# Editing a nanobody against a nucleotidyltransferase family protein

The target is a nucleotidyltransferase family protein from Desulfovibrionaceae: MINDGIAERHKKTLFKILADCPKVKQVILFGSRAMGSYTTQSDIDIALVGDELTLTDQTKILDAIEQTNIPQKVDIVLCRTISSDELLNHIEEFGVEWDVFVGVRG

The starting binder is a 113-residue nanobody: DVQLQASGGGSVQAGGSLRLSCVASQNSSILLLGGWYRQVPGSQRERVALIIGDGIIYAGSVEGRFTISRDNAKNSIYLQMNNLKPEDSAVYYCRALLGRSYWGQGTQVTVSS

Backbone model:
């Protein structure tokens, strides 16, 4: 597991929100925090894995995150809708599955 | 632990077809993020095909001849290889991105002239 610079309390808050949506099957960190090139202000970029996830689900998750005190912007993409080769290559090369979330989802 | 089991390799003549299968053990979340790679001795592994959700990328050398697919019900990904050429000869590996990158054991593909 790489050092992503995200406070553990904020990860736990994110995991709880994501776990409340049973359509989310996995969570993949990408972007600067997955590469280890982040700053304190860097976004938290996550890709959600799940064939049944919809834009409505994404909106509900983002709304729930907005209600928290997480200081970084959380950017969410749905893996099922990615069409950018650049993003797919980035996730393949640098993407990191959050091990704690995988263990909870089993 | 998730285990990946690859099969379907073998020897064929040029122009032939093979279908590789990669099955994930356990009821893990399946191979939603996975791929096929190949390696010739003395070289680095090269990506042949990648599937992430509905996104698919092929290496240019195999595009139009190889097809990656996924069957979520069987926890499997496949690589259909058509119009095989001698330069396709390699050990083929499957990979999953569930947690740590999980690799399957390799399966040998040998294409003779």
């Amino acid at each position: 597991m790489i050092n992503d610079g995200i406070a553990e309390r904020h990860k736990k808050t994110l995991f709880k929100i994501l776990a409340d949506c049973p359509k989310v099957k996995q969570v993949i960190l990408f972007g600067s925090r997955a590469m280890g090139s982040y700053t304190t202000q860097s976004d938290i970029d996550i890709a959600l894995v799940g064939d049944e996830l919809t834009l409505t689900d994404q909106t509900k998750i983002l709304d729930a995150i907005e209600q928290t005190n997480i200081p970084q912007k959380v950017d969410i993409v749905l893996c099922r809708t990615i069409s950018s080769d650049e993003l797919l290559n980035h996730i393949e090369e640098f993407g990191v599955e959050w091990d704690v979330f995988v263990g909870v989802r089993g | 632990d998730v285990q990946l089991q690859a099969s379907g390799g073998g020897s064929v003549q040029a122009g032939g077809s093979l279908r590789l299968s990669c099955v994930a053990s356990q009821n893990s979340s399946i191979l939603l993020l996975g791929g096929w790679y190949r390696q010739v001795p003395g070289s680095q592994r090269e990506r042949v095909a990648l599937i992430i959700g509905d996104g698919i990328i092929y290496a240019g050398s195999v595009e139009g001849r190889f097809t990656i697919s996924r069957d979520n019900a069987k926890n499997s990904i496949y690589l259909q290889m058509n119009n095989l050429k001698p330069e396709d000869s390699a050990v083929y590996y499957c990979r999953a991105l569930l947690g740590r990158s999980y690799w399957g054991q390799g399966t040998q593909v040998t294409v003779s002239s």

The site on the target spans strands (K25, Q26, I28, V49), a helical stretch (D85 to E93) and loops (D51, C79 to I82, G95 to E97). All three binding loops of the nanobody, CDR1 to CDR3, reach it, and binder Y37, R47 and R95 make polar bonds to target E92. Numbering is sequential along each chain and follows no antibody scheme.

The structures and binding changes here are computed predictions, not observations. Each step edits the template, the best design so far.

## The loops around the site

Is the version with G53T and G99E a better binder than the template? No, it is predicted to be far poorer. Binder G53 in CDR2 grazes target C79 and R80, while G99 in CDR3 hydrogen-bonds through its backbone to target E97. The variant has no reliable bound position. Glutamate may be repelled by E97, or either glycine may be needed for its flexibility.

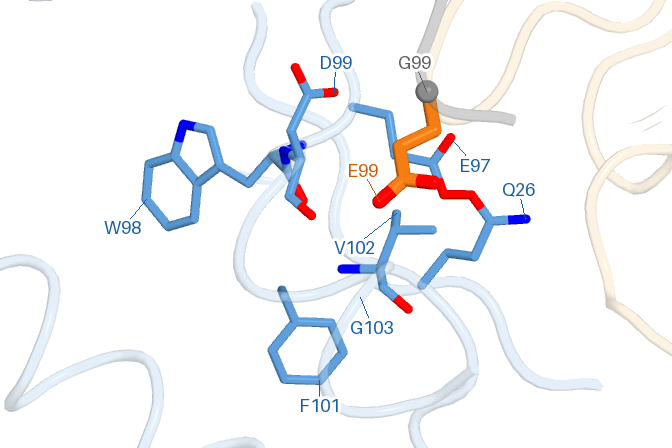
G99E, overlaid on the template's pose near target Q26, E97 and D99, with the old side chain gray, the new one orange and target residues blue. These views use one predicted model apiece and draw its polar contacts as dashes; a bond that most other predictions lack is treated as absent in the text.

Can the variant with G55E and I56T out-bind the template? No, its modelled binding falls far short. Both CDR2 residues lightly touch target L88, and binder G55 also brushes target I82. The new contacts are uncertain, but an acid and a small polar side chain may suit these greasy neighbors poorly.

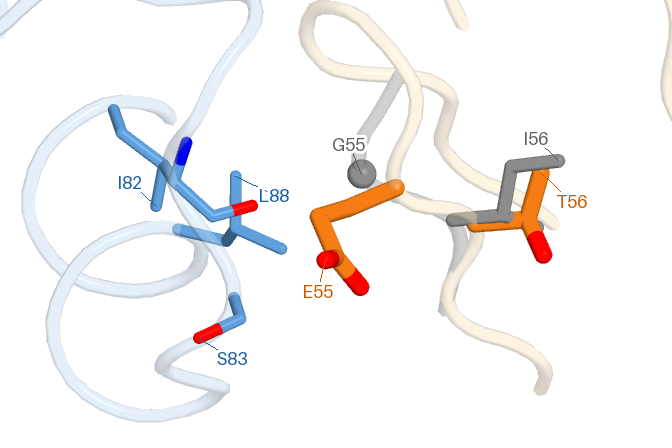
G55E and I56T, overlaid on the template's pose beside target I82, S83 and L88.

Do L33V and I52Y make the binder stickier? No, it is expected to be much less sticky. Binder L33 in CDR1 rests on target I28 and V49, and I52 in CDR2 fits against target C79, L88 and I91. No dependable pose emerges. Valine is shorter and tyrosine much bulkier, so one may leave a gap while the other crowds its neighbors.

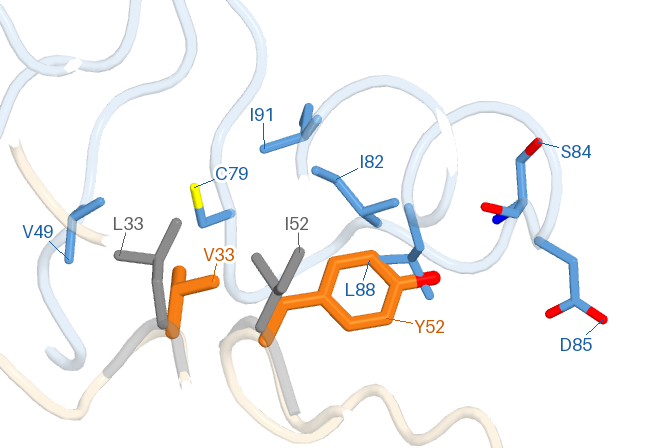
I52Y and L33V, overlaid on the template's pose among target V49, C79, L88 and I91.

Is S29I with N replacing L at 33, L33N, a good or bad idea for binding? A bad one, as predicted binding drops. In CDR1, S29 leans on target K25 and L33 covers target I28 and V49. The variant cannot be placed with confidence, but polar asparagine is plausibly a poor cover for that hydrophobic patch.

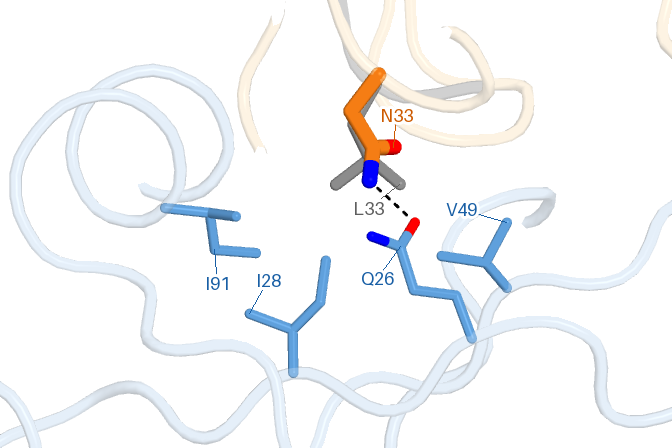
L33N with target Q26, I28, V49 and I91.

## The target's strands and neighboring loops

Does the variant with L32Y and D54E outperform the template? Yes, it does in predicted binding, and it becomes the template. In CDR1, L32 touches only target V49, whereas tyrosine also reaches target C79 and D51 and hydrogen-bonds to the latter. In CDR2, D54 only skims target C79 and R80. The longer glutamate lies against R80, forming a salt bridge and a backbone-to-backbone hydrogen bond. Either edit could supply the gain, which comes even though binder I52 leaves target C79.

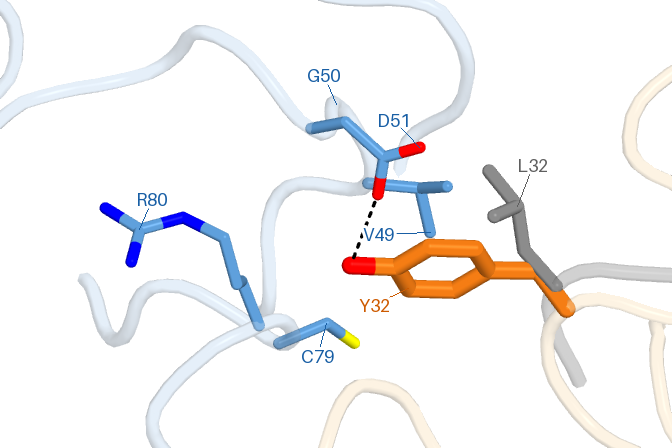
L32Y with target V49, D51, C79 and R80.

Does the variant with L98R and G99S lose affinity? No, computed affinity is about the same, and the template stays. In CDR3, L98 sits against target I28 and E97. Arginine gives up I28 but forms a salt bridge with E97. Binder S99 bonds to E97 through its backbone, where this template's glycine has no lasting contact. The polar gains may simply offset the lost hydrophobic packing.

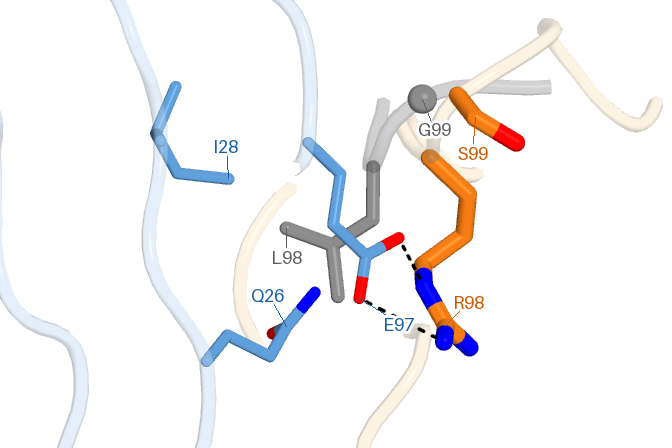
L98R and G99S with target Q26, I28 and E97.

Do G55W and L98N give a better binder? No, the prediction is a much poorer one. Binder G55 brushes target I82 and L88, and binder L98 meets target I28 and E97. The variant's placement is unresolved. A rigid tryptophan ring may not fit, or asparagine may sacrifice useful nonpolar surface.

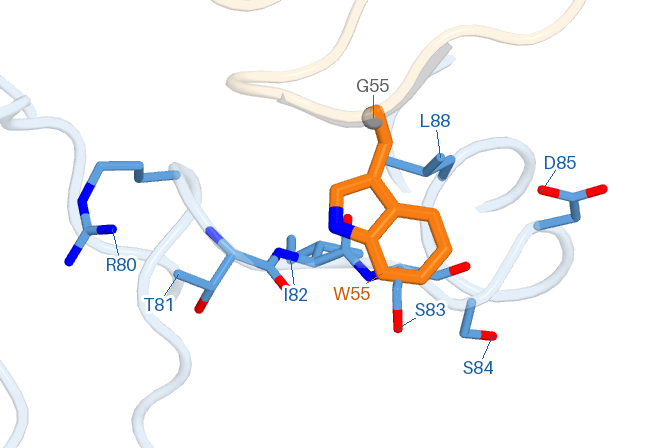
G55W, overlaid on the template's pose near target R80, I82, D85 and L88.

Can the variant with S29G and I52L out-bind the template? No, it is predicted to fall far short. Binder S29 now only grazes target K25, while binder I52 nestles against L88 and I91 on the target's helix. No trustworthy pose results. Leucine is as greasy as isoleucine but branches differently, so shape may matter, though glycine could also loosen CDR1.

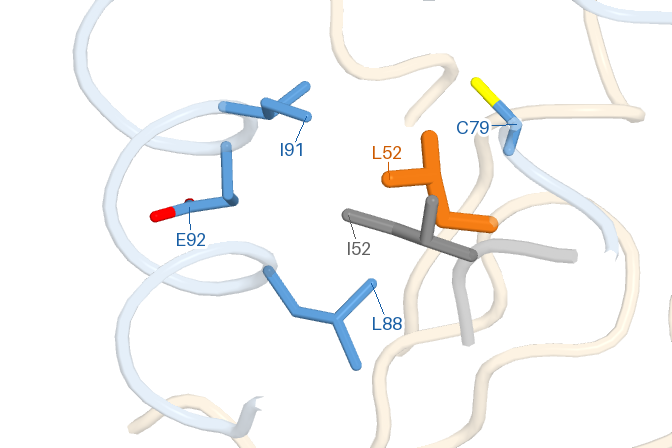
I52L with target C79, L88, I91 and E92.

Do I56L and L98I make the binder stickier? No, it is modelled as far less sticky. Binder I56 has a glancing contact with target L88, and binder L98 rests on target I28 and E97. The variant has no clear pose, and the old contacts do not explain why such mild edits cost so much.

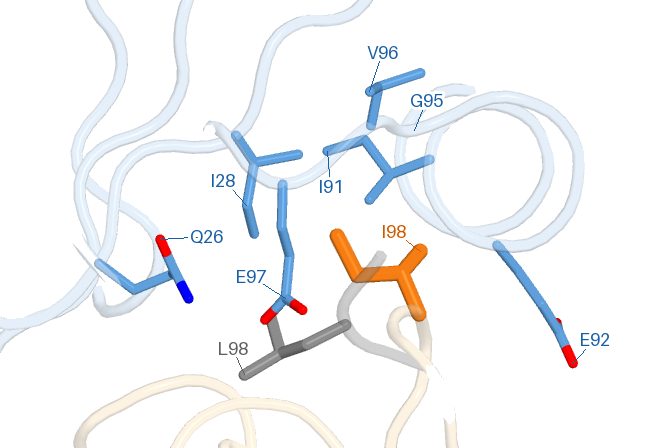
L98I with target Q26, I28, G95 and E97.

Is L50M with E54D a good or bad idea? A bad one, with a steep drop in computed binding. In CDR2, L50 lies against target E92 and E54 pairs with target R80. The new contacts cannot be trusted. Shorter aspartate may lose that salt bridge, and flexible methionine may pack less snugly than leucine.

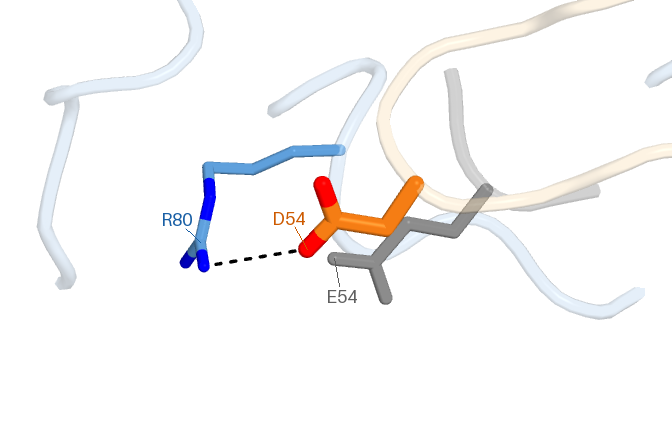
E54D beside target R80.

Does the variant with L33A and G99E outperform the template? No, it is predicted to underperform badly. Binder L33 touches target I28, while binder G99 has no steady partner. The variant finds no convincing pose. Alanine removes most of a packing side chain, and glutamate may again put negative charge near target E97.

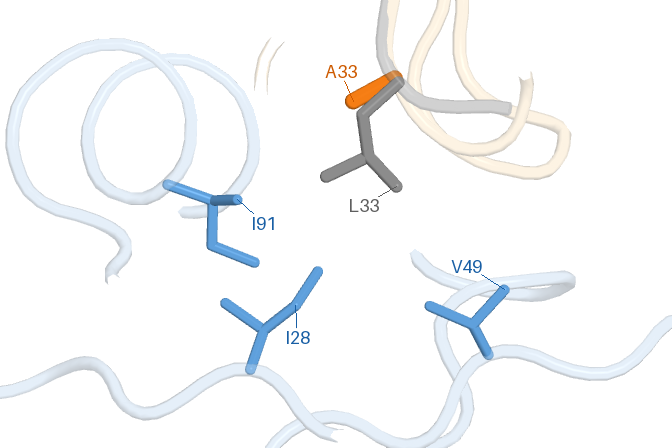
L33A, overlaid on the template's pose with target I28, V49 and I91.

Does the variant with L31I and L98I lose affinity? No, it makes a large predicted gain and becomes the template. Binder position 31, in CDR1, has no steady target contact before or after. Binder I98 gives up leucine's contact with target I28 and only skims E97.

The whole pose shifts, however. Binder Y32 gains target K25 and Q26 but loses its hydrogen bond to D51. Binder L33 moves from target I28 to E92, and binder I52 leaves target L88. The edits may act indirectly by reshaping the loops. Since L98I also appears in a heavy loss alongside I56L, a paired result says little about either edit alone.

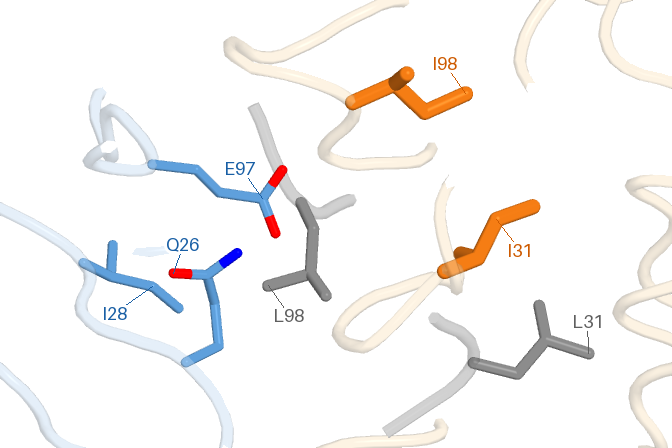
L98I and L31I, with target Q26, I28 and E97.

## CDR2 and the target's C79 to I82 loop

Is the version with L50Y and I52H a better binder? No, it is expected to be far poorer. Binder L50 sits against target E92, and binder I52 now rests on target C79. With no reliable pose the cause is uncertain, but flat, partly polar rings may not fit where these aliphatic side chains do.

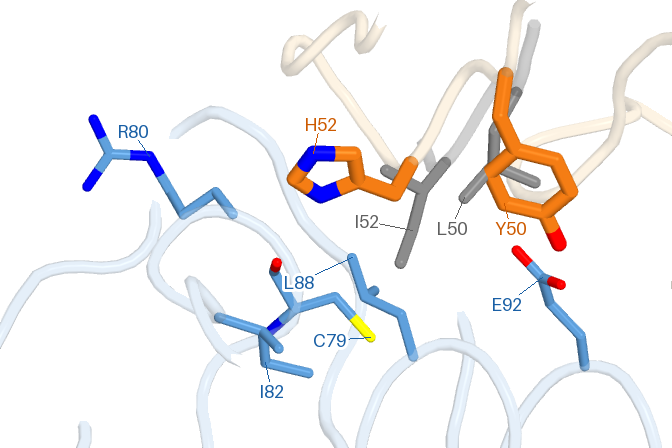
I52H and L50Y with target C79, I82, L88 and E92.

Can the variant with G34A and G55R out-bind the template? Yes, it is predicted to, and both edits carry forward. Neither glycine has a steady target contact in the template, nor does the new A34 in CDR1. Binder R55, however, lies along target R80 and hydrogen-bonds to the backbone of target C79 and I82. Arginine's long, flexible arm ends in donors well suited to backbone carbonyls. That makes it the likelier contributor, though alanine might help by steadying the nanobody.

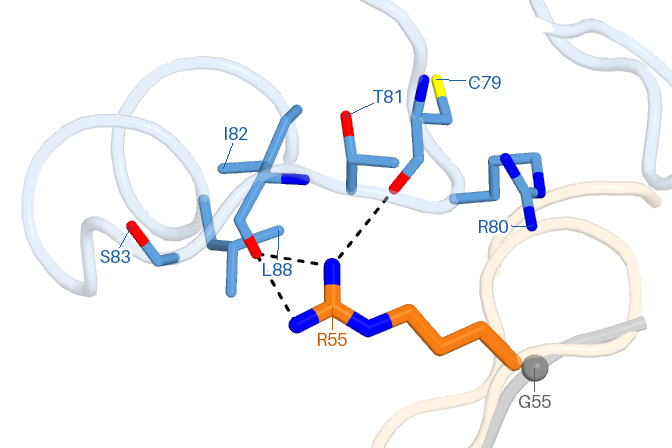
G55R with target C79, R80, T81 and I82.

Do R55S and S101E make the binder stickier? No, it is much less sticky in the prediction. Binder R55 holds the target's C79 to I82 loop, and S101 in CDR3 hydrogen-bonds to the backbone of target E92. The variant's position is uncertain. Serine is probably too short to replace arginine, while glutamate at 101 would lose a hydrogen-bond donor and bring like charge toward E92.

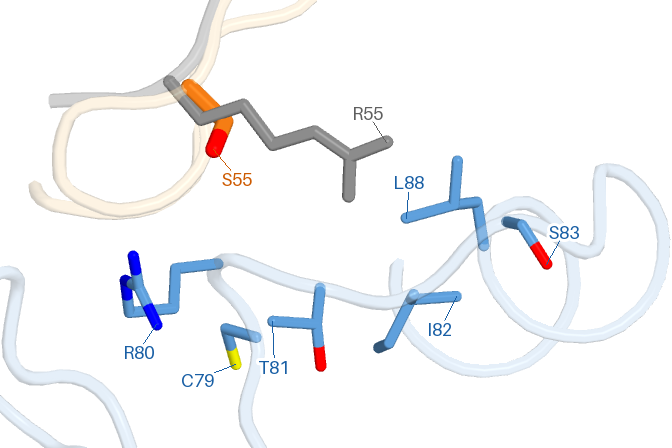
R55S, overlaid on the template's pose with target C79, R80 and I82.

Is G53R with G99T a good or bad idea? A bad one, as modelled binding falls sharply. Binder G53 brushes target V49 and D51, and binder G99 bonds through its backbone to target E97, including E97's own backbone. No firm pose emerges. Arginine may lack room, or branched threonine may disturb that close backbone pairing.

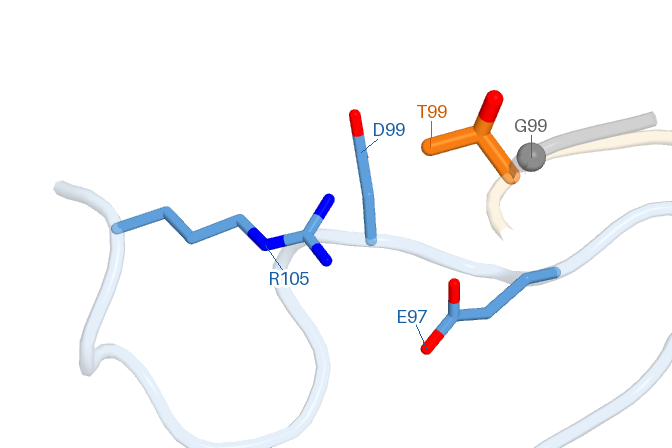
G99T with target E97, D99 and R105.

## The whole interface

The best design carries L31I, L32Y, G34A, D54E, G55R and L98I: DVQLQASGGGSVQAGGSLRLSCVASQNSSIIYLAGWYRQVPGSQRERVALIIGERIIYAGSVEGRFTISRDNAKNSIYLQMNNLKPEDSAVYYCRALIGRSYWGQGTQVTVSS

It is predicted to bind far better than the starting nanobody, and its interface is modelled with confidence.

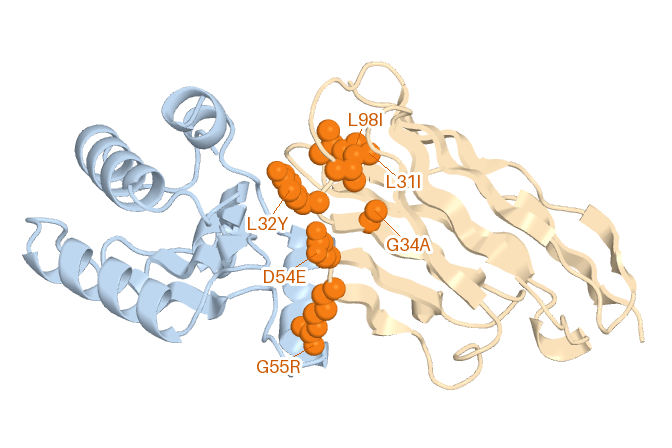
The whole final complex, with the target pale blue, the binder pale orange and side chains that differ from the start as orange spheres.

The predictions favor a binder that surrounds target E92. Binder R47 and R95 supply positive charge, Y37 and S101 supply hydrogen bonds, and L33 and L50 pack against it. On the target's strands, they favor aromatic binder Y32 over K25, Q26 and V49, and binder L97 against I28. Nearby, a small residue at binder 99 lets the backbone bond to target E97, and serine is tolerated there in one pairing.

Along the target's C79 to I82 loop, the favored binder residues are isoleucine at 52 and arginine at 55. Binder E54 stays, but it ends up against target D51, with a backbone hydrogen bond and like charges close together, so its earlier salt bridge is no fixed requirement. Isoleucines at binder 31 and 98 are favored as a pair, despite little direct contact.

The predictions disfavor shrinking binder L33, replacing L50, I52, G53 or I56, and placing glutamate at 55, 99 or 101. Each of these warnings comes from paired edits, so the firmest concern positions such as binder 33 and 52, where several different replacements all accompany weaker predicted binding.